The target is a DUF4251 domain-containing protein from Hymenobacteraceae.

Target sequence: MKFSKLTVGLAMALLPFSNLAAAPGVPAPFRIMEEKPWVLSTFQGLSVSTPAALEKMDFALPAEQKALFHGVESYMGKTDQVIIYGMFMHIKNGAGNVQGSLQGAIQNAVVQLQGTDFQIDFLEQNNQKSTYLATGTFTRGTEKMMVKGYAYSDQKGKIYVLSIFGMDDLKTDNAINRVLTSVKVQ

Starting minibinder: DSDERRILSIFLLLNFLSALAYAFQDDDGNDDIVEKLKKYYKEVAKKLKKNGDDYEVVKKIFKF

A model of the two together, with the target as the first chain:
Amino acid sequence: MKFSKLTVGLAMALLPFSNLAAAPGVPAPFRIMEEKPWVLSTFQGLSVSTPAALEKMDFALPAEQKALFHGVESYMGKTDQVIIYGMFMHIKNGAGNVQGSLQGAIQNAVVQLQGTDFQIDFLEQNNQKSTYLATGTFTRGTEKMMVKGYAYSDQKGKIYVLSIFGMDDLKTDNAINRVLTSVKVQ
Amino acid sequence: DSDERRILSIFLLLNFLSALAYAFQDDDGNDDIVEKLKKYYKEVAKKLKKNGDDYEVVKKIFKF
């Protein structure tokens, strides 16, 4: 019984990560996912590295609500893996509740998705009540979803909110954590 | 398209109004502001619930 031809074909097909890119002239590193370039996204004084550009989303507030703010902005980015929402508000009177803003953005999105078993934890990133992280999970039908968020207040009426949604898996968790660890506010 | 973008805009407005309402909570002077924001939220939400197909578009946006 001869296996020489089968062994050669099997070696090409069964070789693991380092040899899957052993197509003619292409080393294995070219088949190991070369990461697509992430972009630096900026809105107001916040910068963040994201897997897709954030697009500003226009909407009209009635004059009554609009008068409460010096400015409001919202942003969205989407890939096959994550959806990213950005929000900015500049309140005329008072500092606002930064943890509340983050809760409101995330909770409403989960409600609109008809999420069940929603759980969320907040972490104050410093002792000045200016910066919050959120991590949460929910179920949509048979899918387990995750959400993480960041919010920052300058304590002078500016609030920045960032929330990122995806499937509850390790690859998505890594992408979301990379977004969150890149956040900088001036 | 245009239908999907319109529905997405309503969804984002609801998220933003929720964030705004919660931003004013826990301040004694803001109860009136919070109630007006909640009232406007309910008005906007009716536009989304008026057509059951609008929810199917929201689900499609969050498909990975």

Every structure and binding outcome here is a computational prediction, not an experimental measurement.

## Step 1: Positions 36, 63 and 64

The predicted effect of Lys36 to Glu, Lys63 to Gln and Phe64 to Trp is that binding gets neither stronger nor weaker, so the starting design remains the baseline. In helix 2, Glu36 turns a salt bridge with the target's Glu64 into a like-charge approach, but hydrogen-bonds through its backbone to the target's Gln65. In the binder's tail, Gln63 remains peripheral, and Trp64 keeps the hydrophobic contacts with the target's Ile83 and Met145.

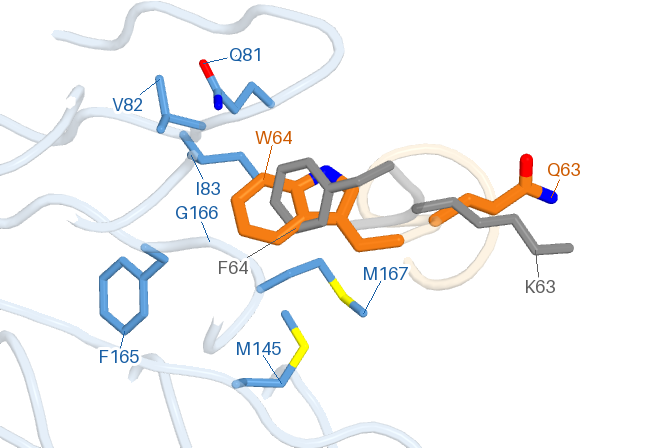
Phe64 to Trp and Lys63 to Gln near Ile83, Met145 and Phe165, with old side chains gray, new ones orange and target residues blue. Each close-up shows one of several predicted models, with close polar atoms joined by dashes; only those that persist from model to model count as bonds in the text.

## Step 2: Positions 11 and 55

The variant with Phe11 to Tyr and Tyr55 to Val is predicted to perform on par with the baseline, which stays. Tyr11, in helix 1, keeps the target's Gln112 but loses Tyr85 and Ala109. Val55, in helix 3, gives up the tyrosine's packing on that same glutamine. These contacts appear dispensable.

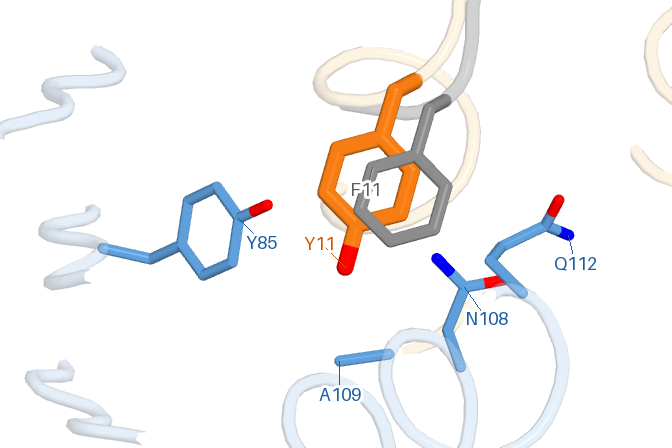
Phe11 to Tyr beside the target's Tyr85, Ala109 and Gln112.

## Step 3: Positions 23 and 62

Set against the baseline, the variant with Ala23 to Lys and Phe62 to Leu is a far weaker binder in the prediction and is dropped. No reliable complex emerges. Ala23 forms a backbone hydrogen bond with the target's Asn97, an approach that a long, charged lysine might obstruct. Phe62 lies against the target's Ile83, Tyr85, Leu113 and Phe165, and this step cannot separate the two edits.

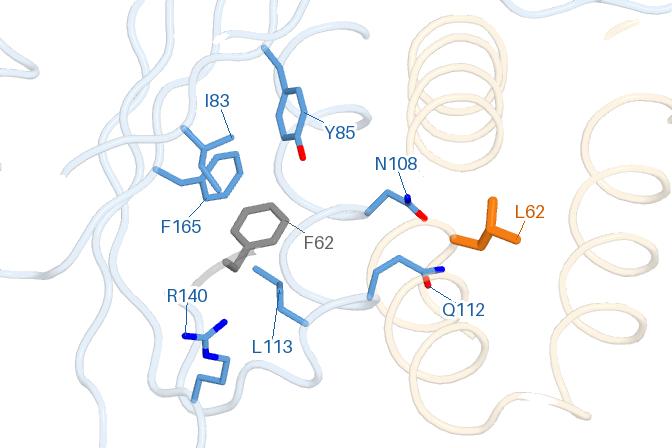
Phe62 to Leu, laid onto the earlier pose, near the target's Ile83, Tyr85 and Leu113.

## Step 4: Positions 9 and 16

Ser9 to Glu and Phe16 to Val are predicted to strengthen binding, and this variant becomes the baseline. Glu9 only grazes the target's Met57. Val16 retains the target's Phe59 and Met87 while releasing Val72. Elsewhere along helix 1, Arg5, Ala19 and Ala23 gain packing on the target's Met57, Met87 and Met89, respectively. The smaller valine may let the helix settle closer, though neither edit is tested alone.

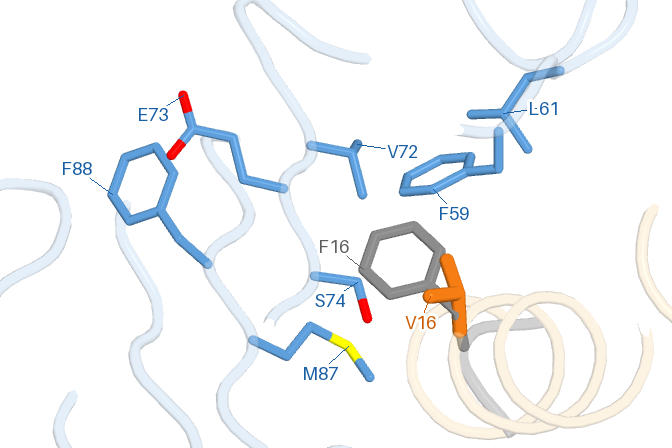
Phe16 to Val among the target's Phe59, Val72 and Met87.

## Step 5: Positions 13, 25 and 58

With Leu13 to Trp, Gln25 to Phe and Val58 to Pro, the design is predicted to perform worse than the baseline and is set aside. Trp13 still meets the target's Phe59, while Phe25 adds a backbone hydrogen bond to its Asn97 and Pro58 reaches its Val111. However, the binder shifts, and Arg5 and Leu8 leave the target's Met57. The bulky tryptophan or a proline straining helix 3 could be responsible.

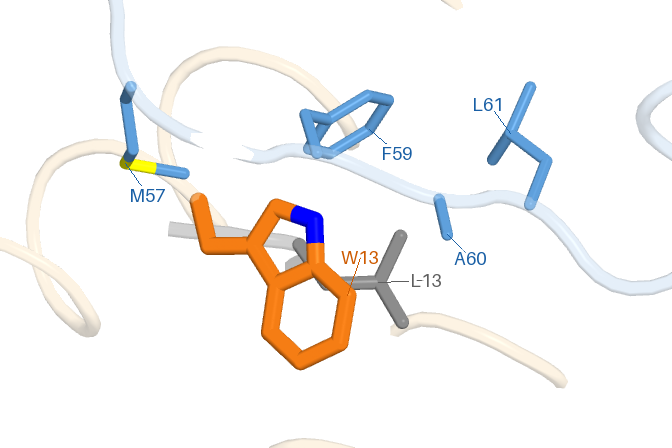
Leu13 to Trp near the target's Met57, Phe59 and Leu61.

## Step 6: Positions 12, 14 and 19

The variant carrying Leu12 to Asn, Leu14 to Glu and Ala19 to Lys is computed to be a much weaker binder, so the baseline holds. Its placement is uncertain. Leu14 is marginal to the interface, but Leu12 sits on the target's Met57, Met76 and Tyr85, and Ala19 against its Met87, Ser101 and Ala105. Burying an amide and a charge in these largely nonpolar sites is probably costly.

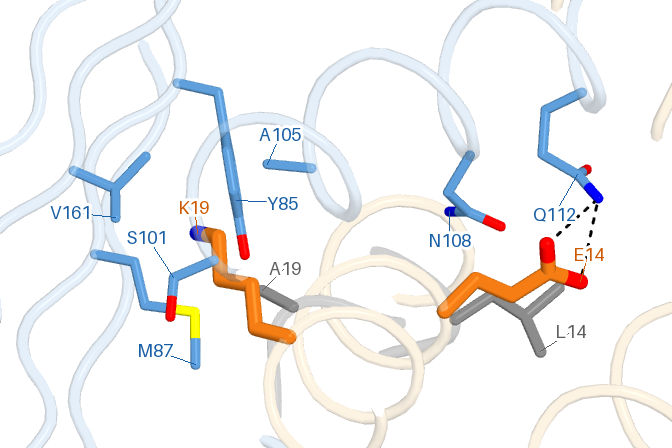
Ala19 to Lys and Leu14 to Glu near the target's Met87, Ala105 and Asn108.

## Step 7: Positions 14, 18 and 22

Leu14 to His, Ser18 to Leu and Tyr22 to Gln are expected to weaken binding and are not kept. His14 gains hydrogen bonds to the target's Asn108 and Gln112. Leu18, though, cannot make the serine's hydrogen bond to the backbone of the target's Gly104, and Gln22 loses the tyrosine's contacts with its Gln103 and Gln107. This glycine-rich target helix may suit a small hydroxyl and a flat ring better.

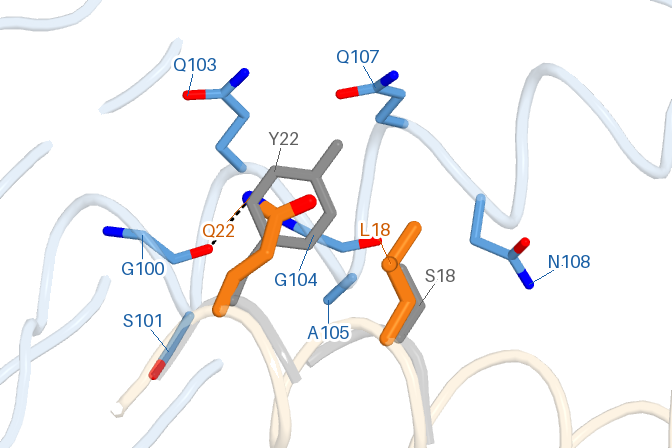
Tyr22 to Gln and Ser18 to Leu along the target's Gly100, Gly104 and Gln107.

## Step 8: Positions 14 and 23

The Leu14 to Phe and Ala23 to Glu variant performs far worse in the prediction, leaving the baseline unchanged. No trustworthy binding mode appears. Leu14 only brushes the target, whereas Ala23 nestles against the target's Met89 and Asn97. As in step 3, a large charged residue at 23 is a plausible culprit.

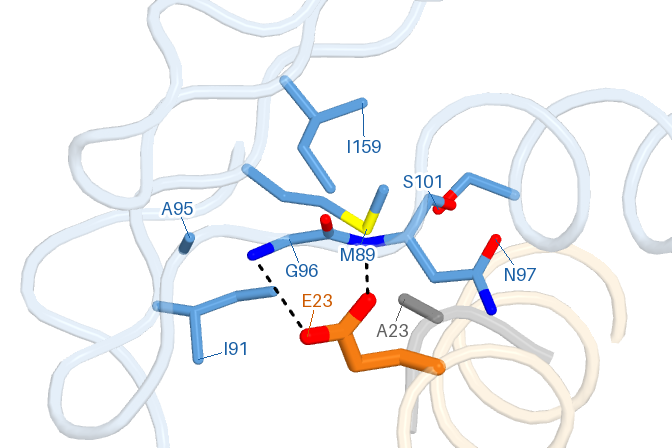
Ala23 to Glu beside the target's Met89, Asn97 and Ser101.

## Step 9: Positions 5, 20 and 22

The variant with Arg5 to His, Leu20 to Ile and Tyr22 to His is modelled as an equivalent binder, and the baseline stays. His5 loses a salt bridge to the target's Glu55, and Ile20 keeps only the target's Phe69 from a broader hydrophobic patch. His22 still covers the target's Gly100, Gln103 and Gly104 without bonding to Gln107, suggesting that the ring matters more than the hydroxyl.

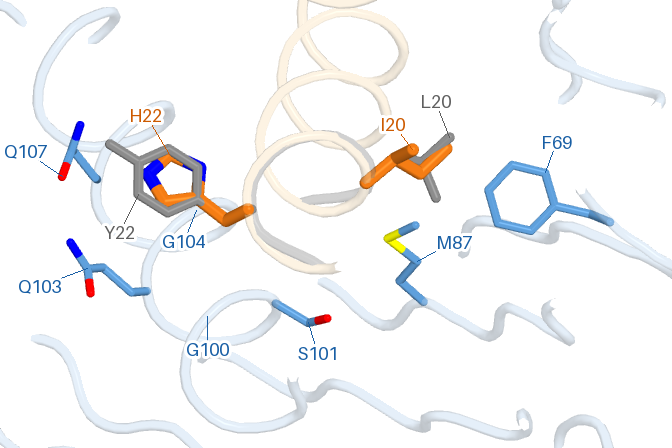
Tyr22 to His and Leu20 to Ile near the target's Phe69, Gly100 and Gly104.

## Step 10: Positions 25 and 62

Gln25 to Asn and Phe62 to Leu are expected to leave binding about the same and are not adopted. Asn25 gives up a glancing contact with the target's Asn97. Leu62 holds the target's Ile83 and Leu113 but releases Met76, Tyr85 and Arg140. Since leucine is tolerated here, the result of step 3 points more firmly to Lys23.

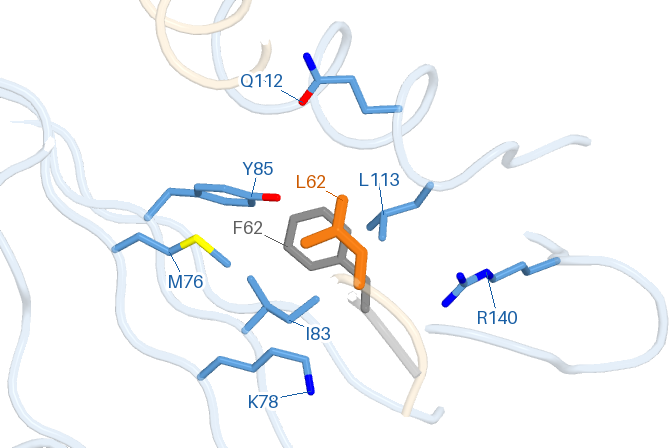
Phe62 to Leu among the target's Ile83, Tyr85 and Leu113.

## Step 11: Positions 9 and 15

The Glu9 to Leu and Asn15 to Leu variant is predicted to perform worse, so the baseline stands. Leu9 packs against the target's Met57 and Met76, and Leu15 against its Tyr85 and Ala105. But Asn15's hydrogen bonds to the target's Asn108 and Ala109 disappear, and the binder moves. Those directional bonds may position helix 1 in a way that extra hydrophobic contact cannot.

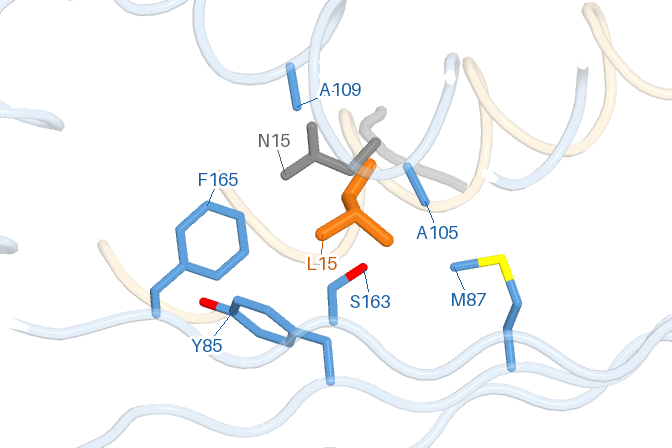
Asn15 to Leu, with the old binder laid onto the new pose, near the target's Tyr85, Ala105 and Ala109.

## Step 12: Positions 13, 24 and 55

The variant with Leu13 to Tyr, Phe24 to Leu and Tyr55 to Ser is a weaker predicted binder and is discarded. Tyr13 keeps the target's Phe59 and adds a hydrogen bond to its Ala60 backbone, Leu24 retains its Phe69 and Ile91, and Ser55 lets go of its Gln114. These changes offer no clear explanation, although, as in step 5, a large ring at 13 accompanies Leu8 leaving the target's Met57.

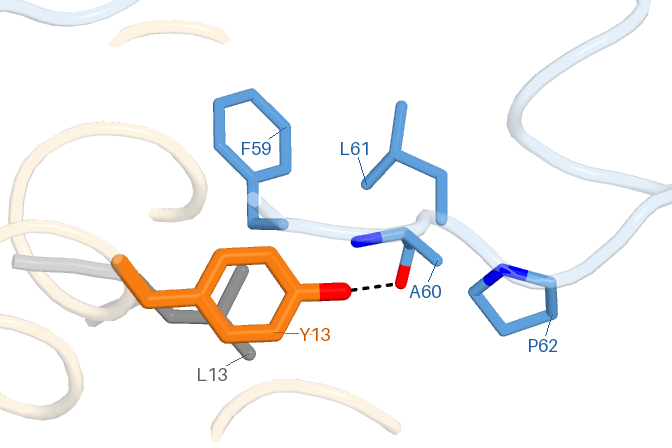
Leu13 to Tyr beside the target's Phe59, Ala60 and Leu61.

## Step 13: Positions 18 and 19

The predicted effect of Ser18 to Pro and Ala19 to Leu is much weaker binding, and both are dropped. The binder finds no dependable position. Proline removes the hydroxyl that bonds to the target's Gly104 and may distort helix 1, while leucine may overfill the space beside the target's Ser101 and Ala105.

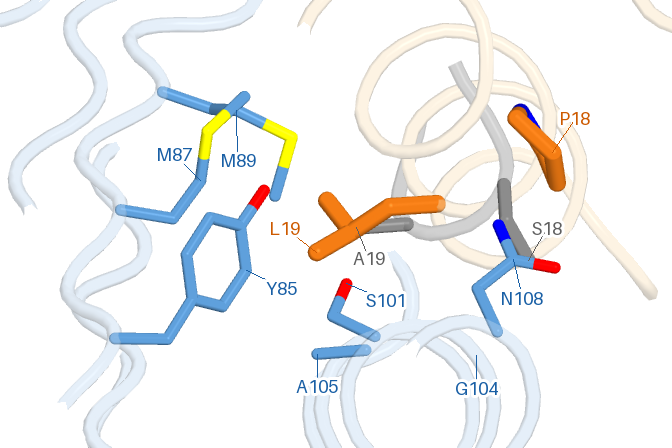
Ala19 to Leu and Ser18 to Pro near the target's Ser101, Gly104 and Ala105.

## Step 14: Positions 11, 23 and 62

The variant with Phe11 to Leu, Ala23 to Ser and Phe62 to Leu is predicted to perform better and becomes the baseline. Ser23 keeps the backbone pairing with the target's Asn97 and adds hydrogen bonds to that residue's backbone and to Ser101. Leu11 trades packing on the target's Tyr85 and Ala109 for a backbone hydrogen bond to Gln112, which Leu62 also touches. The small, polar serine is an appealing explanation, but it is not isolated.

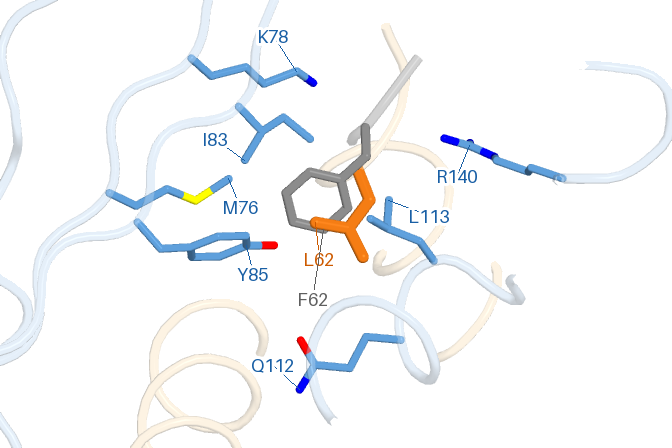
Phe62 to Leu near the target's Ile83, Gln112 and Leu113.

## Step 15: Positions 19, 23 and 24

With Ala19 to Tyr, Ser23 to Leu and Phe24 to Lys, the design is modelled as a far weaker binder, and the baseline is retained. No credible complex forms. The edits enlarge two close-fitting residues, remove Ser23's hydroxyl, and put a charge where Phe24 meets the target's Phe69 and Ile91. Any of these could contribute.

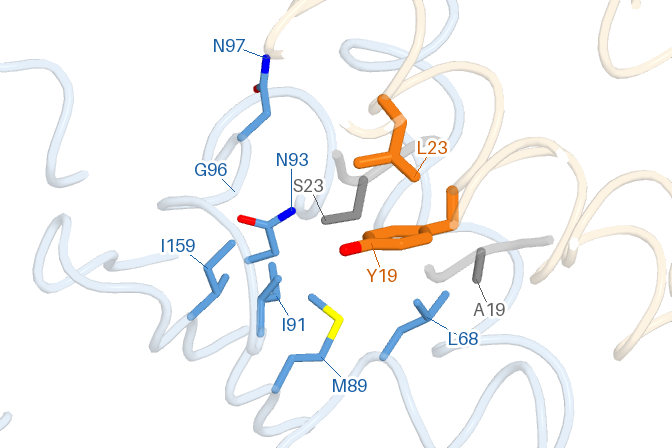
Ala19 to Tyr and Ser23 to Leu near the target's Met89, Ile91 and Asn97.

## Step 16: Positions 24, 30 and 64

Phe24 to Leu, Asn30 to Tyr and Phe64 to Ile are expected to strengthen binding and are carried forward. Leu24 moves from the target's Phe69 and Ile91 to Ala95, joined by Tyr30 from a loop position that previously made no lasting contact. Ile64 keeps the target's Ile83 and Met145, loses neighbors such as Phe165, and gains packing on Lys78 and a backbone hydrogen bond to Arg140. The gain could come from either site.

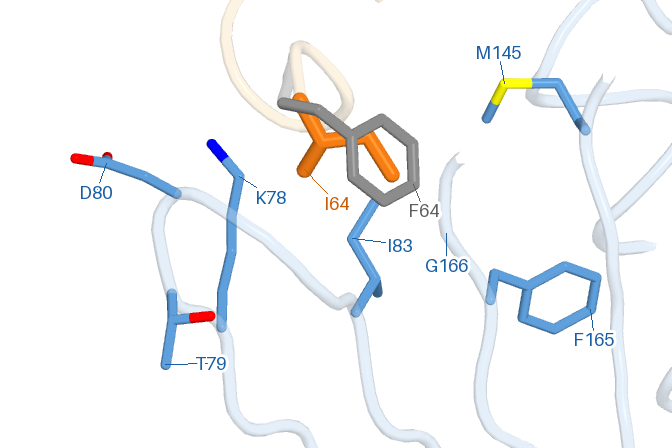
Phe64 to Ile among the target's Lys78, Ile83 and Met145.

## The resulting design

The best design combines the edits of steps 4, 14 and 16. It is predicted to bind far better than the start, with a confidently modelled interface.

Final sequence: DSDERRILEILLLLNVLSALAYSLQDDDGYDDIVEKLKKYYKEVAKKLKKNGDDYEVVKKILKI

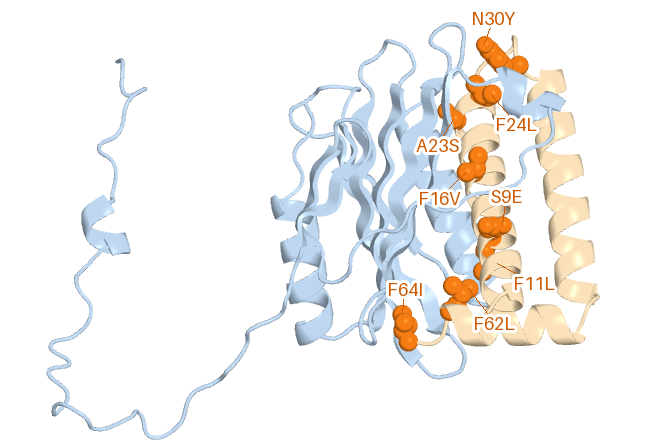
The final complex, with the target pale blue, the binder pale orange and side chains that differ from the start as orange spheres.

## What this target wants

The predictions favor a binder whose first helix carries most of the interface. Moderately sized hydrophobic residues at binder positions 8, 12, 13, 16 and 20 cover the target's Met57, Phe59, Phe69, Tyr85 and Met87. Asn15 and Ser18 hydrogen-bond to the target's Asn108 and Gly104, and a flat ring at 22 lies over its Gly100 and Gly104. Small side chains are favored at 19 and 23, with alanine at the former and serine at the latter. At 62 and 64, aliphatic residues suffice for the patch around the target's Ile83.

The predictions argue against bulk or charge at 19 and 23, large rings at 13, prolines within helices, and replacing the polar groups at 15 and 18 with leucine. Because every step combines edits, these preferences remain inferences.